The target is the transcription elongation factor GreA from Bacteria candidate phyla.

Target sequence: MSNYVTENGLLKLREQLKEIKSKMKATSQKIKEAREMGDLSENAEYHEAKNEQSYLMSKESELEQKIKNAQIISKECKTDSIQVGCVVEIEDDGEPMSYQIVGSDEADPTEGRISVDSPIGSALVGHKKGDTVKVKTPAGVSSCKVIGIR

Starting binder sequence: MKTKKEREEEELILYVLIAIMRWAEQTGSPEPSESVMKEYERLVEAKDYKGLRRLLMAIPIPD

Predicted starting complex, target first:
């Protein structure tokens, strides 16, 4: 599954992973020291460290998956057809509107960033300037016209 | 007695709310985005059904 991110977003994910790995190293040392001190069944610090280790392992796996699946969003629309990263100008009911098509993690409709997984985002991908595009929602079908791609 | 148009407007309000809530659930968030909810509420209060339709088109649809 693809994960569309900006360059800065990918850098942040890598920094978060580095921090998690550092914390895992410290936690592993705490566990080692607690083992060396004897009876572990009643040691609250040992059990807390084991719980932290489990949490950190889960976060590490999650971050590794996001980084593995990451695709950098291009700031430049390189083709005549709409794709992720493009800013699309449309005309809806006679009104011009502008959207940037992004991955689901970066979507914010109130800021004009729409997901490729949204009804309008998925309907626009693959179209060109001048096309009339139908957008299907649970509330019905709407039409818009592509008037610009950048 | 409600007209067909009034029923469609009420359905649109509901569909948008459902889409927002499902989007929050899909991202694992306990609550929907504050900015999106504020925009939804503003549109409902203003009876801006064109804006609500546009918002509905812009929200990710879960699989």
């Amino acid at each position: 599954m693809s994960n569309y991110v900006t360059e800065n977003g990918l850098l942040k994910l890598r920094e978060q992973l580095k921090e998690i790995k550092s914390k895992m190293k410290a936690t592993s040392q705490k566990i080692k020291e607690a083992r060396e001190m004897g009876d572990l069944s009643e040691n609250a610090e040992y059990h807390e460290a084991k719980n932290e280790q489990s949490y950190l392992m889960s976060k590490e796996s999650e971050l590794e998956q996001k980084i593995k699946n990451a695709q950098i969003i291009s700031k430049e629309c390189k083709t005549d057809s709409i794709q992720v990263g493009c800013v699309v100008e449309i005309e809806d009911d006679g009104e011009p509107m502008s959207y940037q098509i992004v991955g689901s993690d970066e979507a914010d409709p109130t800021e004009g960033r729409i997901s490729v997984d949204s009804p309008i985002g998925s309907a626009l991908v693959g179209h060109k300037k001048g096309d009339t595009v139908k957008v299907k929602t649970p509330a019905g079908v709407s039409s818009c016209k592509v008037i610009g791609i950048r | 007695m409600k007209t067909k148009k009034e029923r469609e407007e009420e359905e649109l309000i509901l569909y948008v709310l459902i889409a927002i809530m499902r989007w929050a659930e899909q991202t694992g968030s306990p609550e929907p985005s504050e900015s999106v909810m504020k925009e939804y509420e503003r549109l409902v209060e203003a009876k801006d059904y064109k804006g609500l339709r546009r918002l509905l088109m812009a929200i990710p649809i879960p699989d």

Every structure and outcome described here was computed, and none was measured in an experiment.

## Step 1: Arg54 and Leu56

The binder replacements Arg54Glu and Leu56Phe were strongly disfavored by the calculation, which could no longer place the binder reliably. In the starting design, Arg54 formed salt bridges with the target's Asp92 and Glu95, while Leu56 rested against target Thr137. A glutamate facing those acids probably caused repulsion, though the phenylalanine may have contributed.

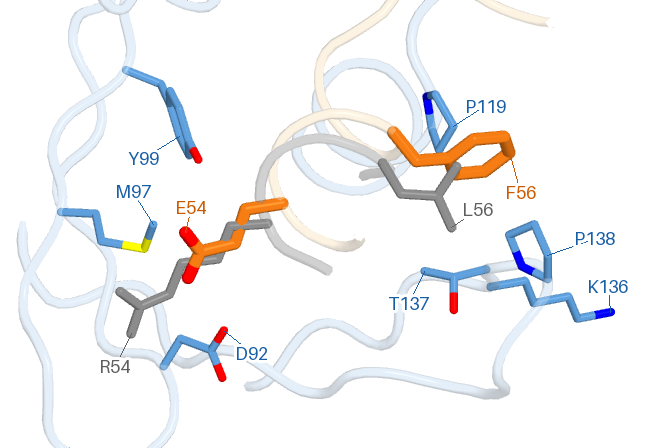
Arg54Glu and Leu56Phe near target Asp92, Met97 and Thr137, with old side chains in gray, new ones in orange and target residues in blue. Throughout, dashed lines are the polar contacts of just the one model drawn; the text counts only contacts that most of the models share.

## Step 2: Leu56 and Pro60

Leu56Ile with Pro60Ile was predicted to diminish binding. Ile56, in the binder's third helix, only grazed target Thr137. In the following loop, Ile60 kept proline's contact with target Ser115 and added Ser104 and Asp117. Those additions may not have made up for a looser hold on Thr137 and the loss of proline's rigidity.

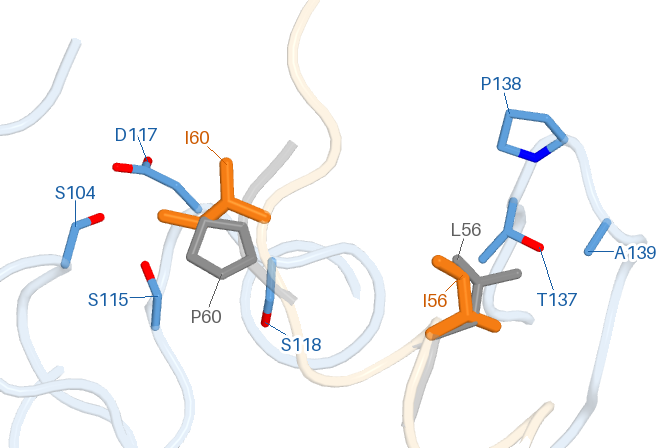
Pro60Ile and Leu56Ile with target Ser104, Ser115, Asp117 and Thr137.

## Step 3: Lys50 and Pro60

The calculation disfavored Lys50Leu combined with Pro60Tyr. Leucine still touched target Asp93 but could not form lysine's salt bridges to Asp93 and Glu95. Tyr60 left target Ser115 for Pro119 and Pro138, and binder Ile61 lost its contact with Pro119. Either the missing charge or the rearranged loop could be responsible.

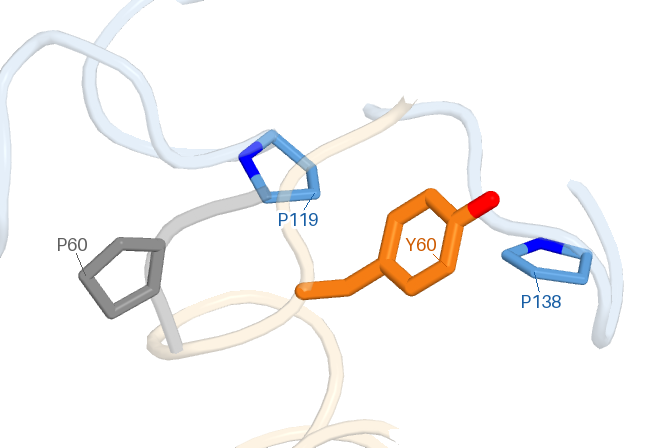
Pro60Tyr beside target Pro119 and Pro138, with the old binder superimposed on the new pose.

## Step 4: Val36 and Ile59

Val36Met and Ile59Asp were predicted to destabilize the complex severely. Met36, in the second helix, leaned on target Pro109 and Thr110, which valine had only brushed. Asp59, like isoleucine, hardly reached target Ser118 and Pro119. These contacts do not explain the result, although the new charge may suit the binder's loop poorly.

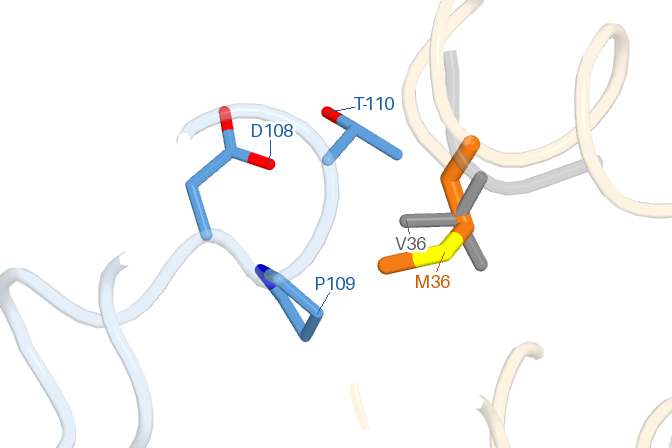
Val36Met with target Asp108, Pro109 and Thr110.

## Step 5: Ala58 and Pro60

Pairing Ala58Lys with Pro60Ala diminished predicted binding. Alanine at 58 had touched only target Pro109, whereas lysine also reached Tyr99 and Ile114 and hydrogen-bonded to the Pro109 backbone. Ala60 met target Asp117 instead of Ser115. A charge in a largely nonpolar pocket may have been costly, as may a more flexible loop.

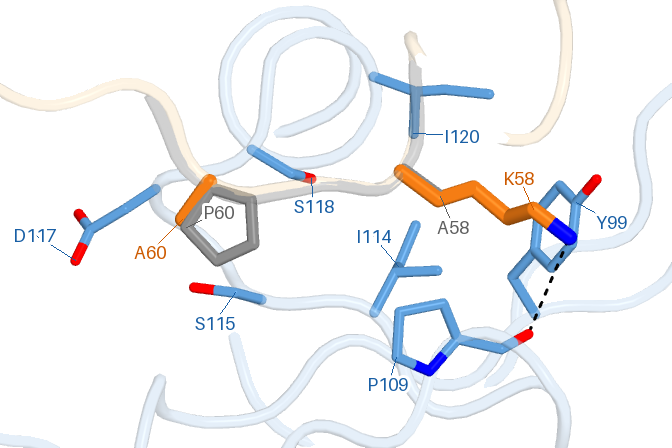
Ala58Lys and Pro60Ala with target Tyr99, Pro109, Ile114, Ser115 and Asp117.

## Step 6: Gly28 and Ala58

Gly28Pro and Ala58Ile were favored by the calculation, and this variant became the working design. Ile58 extended alanine's reach from target Pro109 to Tyr99 and Ile114, plausibly filling the pocket without burying a charge. Pro28 lightly touched target Lys66 and Asp105 and may have stiffened its loop. The binder's second helix also gained contacts along target Asp108 to Thr110, while binder Arg53 lost its partners.

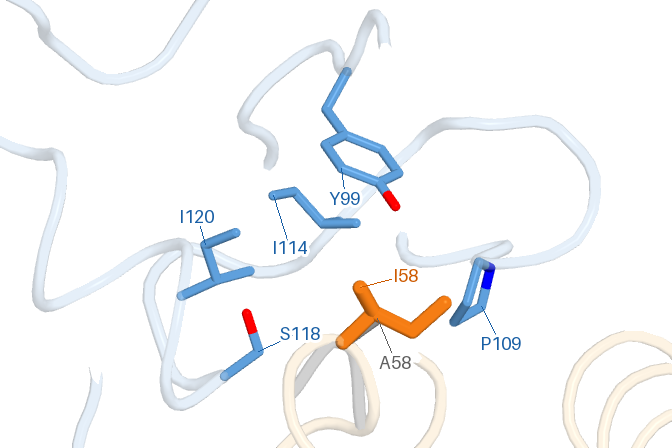
Ala58Ile among target Tyr99, Pro109, Ile114 and Ile120.

## Step 7: Pro32 and Pro60

Pro32Glu plus Pro60Met was predicted to diminish binding sharply. Pro32 had lain against target Asp108, so glutamate brought like charges together. Met60 abandoned target Ser115 for Pro119 and Pro138, and binder Ile61 lost its backbone hydrogen bond to target Asp117. Repulsion and a displaced loop are both plausible causes.

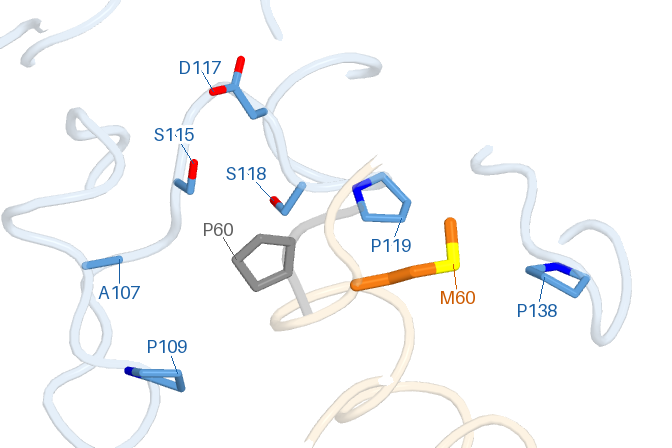
Pro60Met with target Ser115, Asp117, Pro119 and Pro138.

## Step 8: Glu39, Ile58 and Ile59

Together, Glu39Met, Ile58Tyr and Ile59Asp were heavily disfavored, leaving no dependable model of the complex. Glu39 and Ile59 had made only glancing contact, but Ile58 had sat among target Tyr99, Pro109 and Ile114, where tyrosine may be too large. Ile59Asp is also suspect, having featured in step 4.

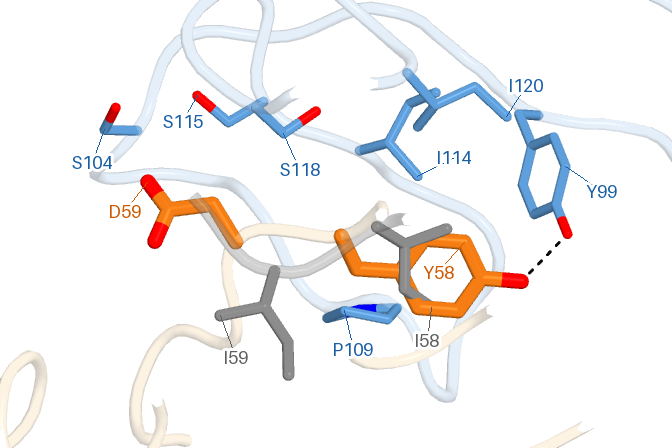
Ile58Tyr and Ile59Asp near target Tyr99, Pro109, Ile114 and Ser118.

## Step 9: Ser29 and Arg53

Ser29Asn and Arg53Gln left predicted binding essentially unchanged, and neither was retained. Neither position held a lasting contact with the target before or after, which probably explains the indifference. Binder Lys50 simply traded its salt bridge with target Asp93 for one with Asp92.

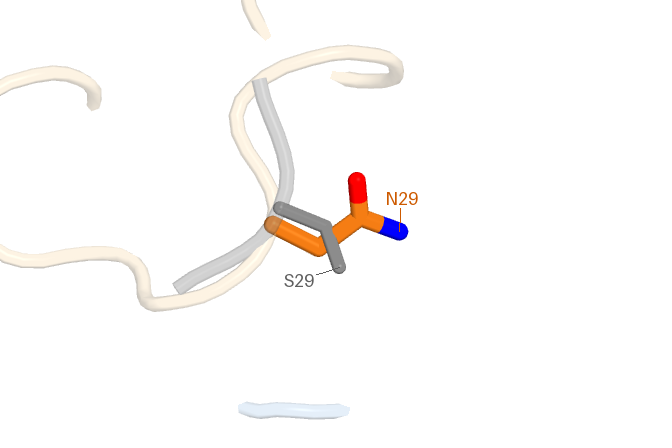
Ser29Asn, with the old binder superimposed on the new pose and no target residue near enough to draw.

## Step 10: Pro28 and Met57

A large destabilization of the complex was predicted for Pro28Arg with Met57Phe. Arg28 brought its positive charge near target Lys59. Phe57 kept methionine's backbone hydrogen bond to target Ile120 and its contact with Val135, and also pressed against Ile120, Thr137 and Ser142. However, binder Ile61 lost its backbone bond to target Asp117, so the ring may have shifted the binder.

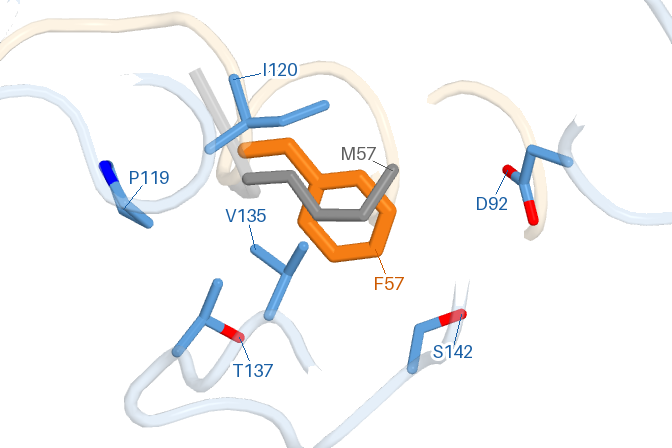
Met57Phe with target Ile120, Val135, Thr137 and Ser142.

## Step 11: Arg54 and Ile61

Arg54Glu, this time with Ile61Arg, was disfavored by the calculation. Glu54 gave up arginine's salt bridges with target Asp92 and Glu95 and put a negative charge beside Asp92. Arg61 preserved isoleucine's backbone bond to target Asp117 and its contact with Pro119, making the charge reversal at 54 the likelier cause.

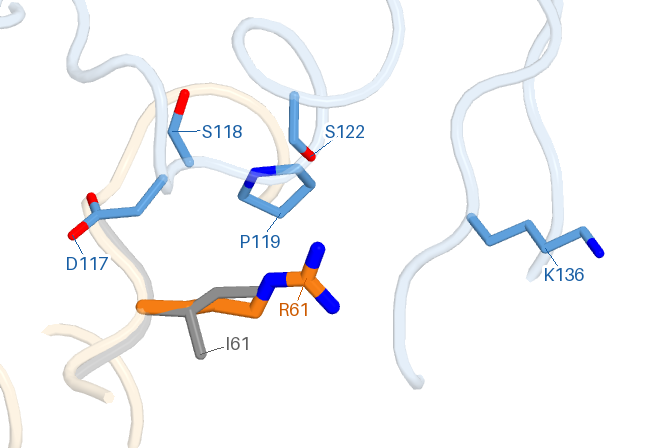
Ile61Arg near target Asp117, Ser118 and Pro119.

## Step 12: Leu56 and Ile61

Leu56Tyr with Ile61Arg was predicted to boost binding, and both entered the working design. Tyr56 extended leucine's contact with target Thr137 to Pro138, whose ring makes a good partner for an aromatic side chain. Arg61 kept the earlier contacts and added a backbone hydrogen bond with target Asp117. Binder Leu12 also met Pro138. Neither replacement was tested alone, so the credit cannot be divided.

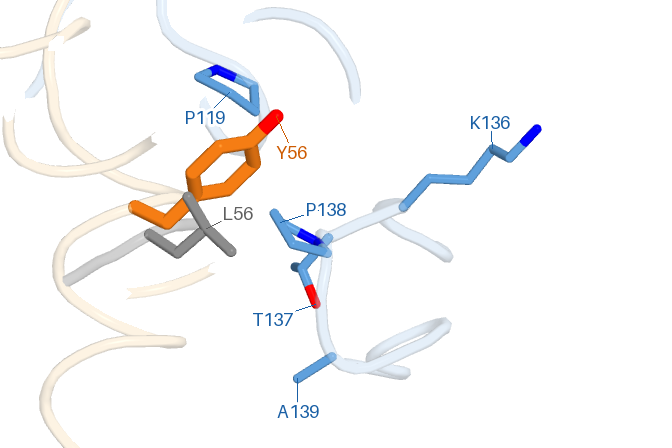
Leu56Tyr beside target Pro119, Thr137 and Pro138.

## Step 13: Glu39 and Met57

Glu39Arg and Met57Pro were predicted to destabilize the complex. Arg39 made fuller contact with target Thr110 than glutamate had. Pro57 stayed bonded to the backbone of target Ile120 but fell short of Val135, Thr137 and Ser142, which methionine reached in the working design. Proline probably left that pocket underfilled and may have strained the third helix.

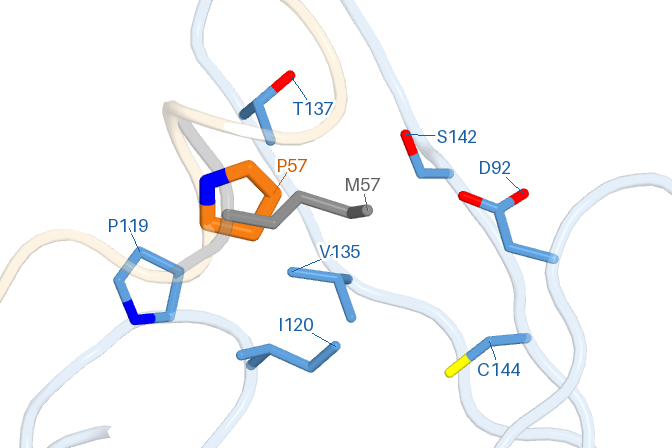
Met57Pro with target Ile120, Val135, Thr137 and Ser142.

## Step 14: Glu9, Arg53 and Asp63

The calculation favored Glu9Arg, Arg53Gln and Asp63Gln, and all three joined the working design. Arg53, by now bonded again to target Asp92 and Ser142, gave way to a glutamine that hydrogen-bonded to Thr137. Neither Arg9 nor Gln63 touched the target steadily, but removing acids may help against this acidic surface. Since Arg53Gln had appeared in the neutral step 9, any benefit from it may depend on its surroundings.

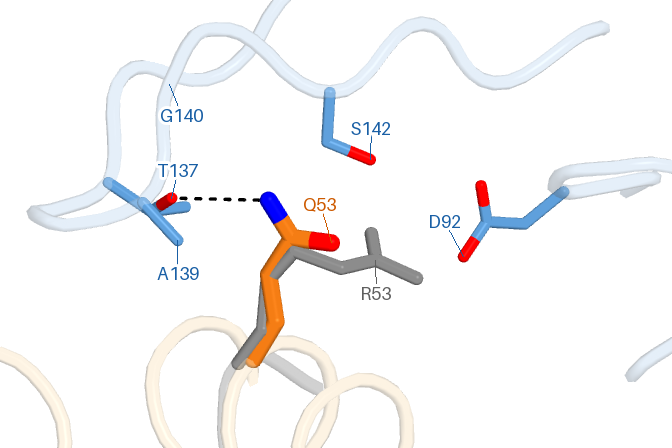
Arg53Gln with target Asp92, Thr137 and Ser142.

## Step 15: Pro28, Gln53 and Met57

Predicted binding was diminished by Pro28Leu, Gln53Ser and Met57Trp. Leu28 moved from target Asp105 to Gln16 and Leu63, and the shorter Ser53 lost the hydrogen bond to target Thr137. Trp57 reached target Asp92 and Cys144 but no longer touched Thr137. The weakened hold on that threonine may have outweighed the new contacts.

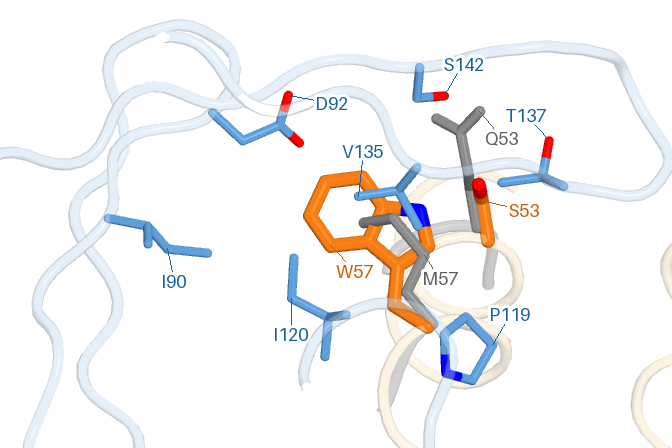
Met57Trp and Gln53Ser near target Asp92, Ile120, Val135 and Thr137.

## Step 16: Tyr15 and Pro32

Tyr15Asp and Pro32Ala made no appreciable difference to the predicted stability of the complex, and the working design stayed as it was. Asp15, in the first helix, still touched target Pro138, and Ala32 still touched target Asp108. Neither contact appears to require the original ring.

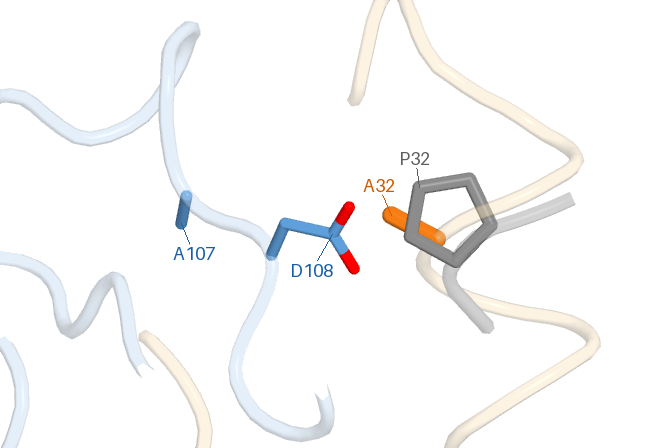
Pro32Ala beside target Ala107 and Asp108.

## Step 17: Leu12 and Ile58

Leu12Glu with Ile58Leu was strongly disfavored by the calculation. Glu12 slid from target Pro138 to Ala139. Leu58 kept target Tyr99, Pro109 and Ile114 but lost Ile120, which isoleucine also reached in the working design, and binder Arg61 lost its extra bond to target Asp117. Either the new charge or the altered branching could have spoiled the fit.

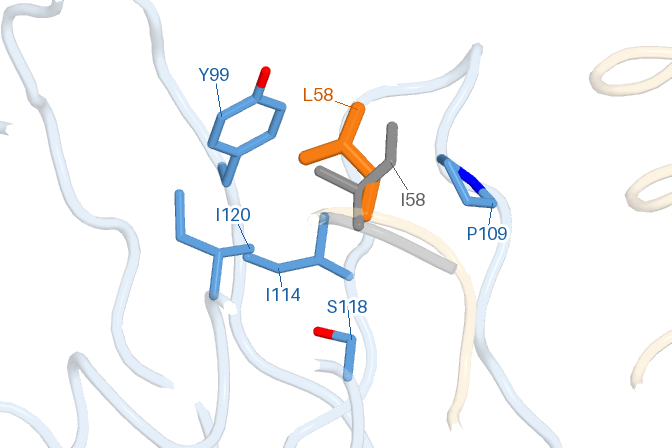
Ile58Leu among target Tyr99, Pro109, Ile114 and Ile120.

## The overall design

The best design came from step 14 and carried Glu9Arg, Gly28Pro, Arg53Gln, Leu56Tyr, Ala58Ile, Ile61Arg and Asp63Gln. The calculation favored it far above the starting design and modelled its interface with confidence.

Final binder sequence: MKTKKEREREELILYVLIAIMRWAEQTPSPEPSESVMKEYERLVEAKDYKGLQRLYMIIPRPQ

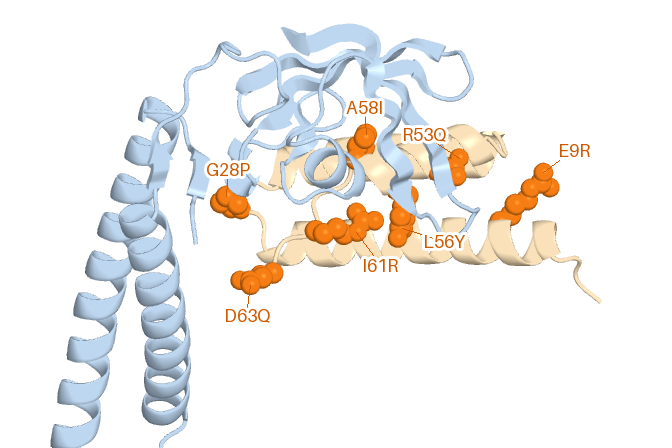
The final complex, with the target in pale blue, the binder in pale orange and side chains that differ from the start as orange spheres.

## What this target wants

The predictions favor an interface carried by the binder's third helix and the loop after it, though replacements always came in groups and individual preferences are inferred. Lys50 and Arg54 supply positive charge to the target's acidic patch of Asp92, Asp93 and Glu95. Gln53 offers a hydrogen bond to target Thr137, and Tyr56 covers Thr137 and Pro138. Flexible, nonpolar Met57 fits against target Ile120 and Val135, while branched Ile58 fills the pocket of Tyr99, Pro109, Ile114 and Ile120. Rigid Pro60 rests on target Ser115 and may position Arg61 to bond with Asp117. Toward the edges, binder Leu12 meets target Pro138, and Pro28 meets Asp105.

The calculations argue against acids at binder positions 12, 32, 54 and 59, rings at 57, and lysine, tyrosine or even leucine at 58. Every variant that replaced Pro60 was also disfavored. Positions 15 and 29 appeared tolerant, as did alanine at 32. Extra contacts alone did not ensure better predicted binding: the favored designs added them while keeping the Arg54 salt bridges and the backbone bonds to target Asp117 and Ile120.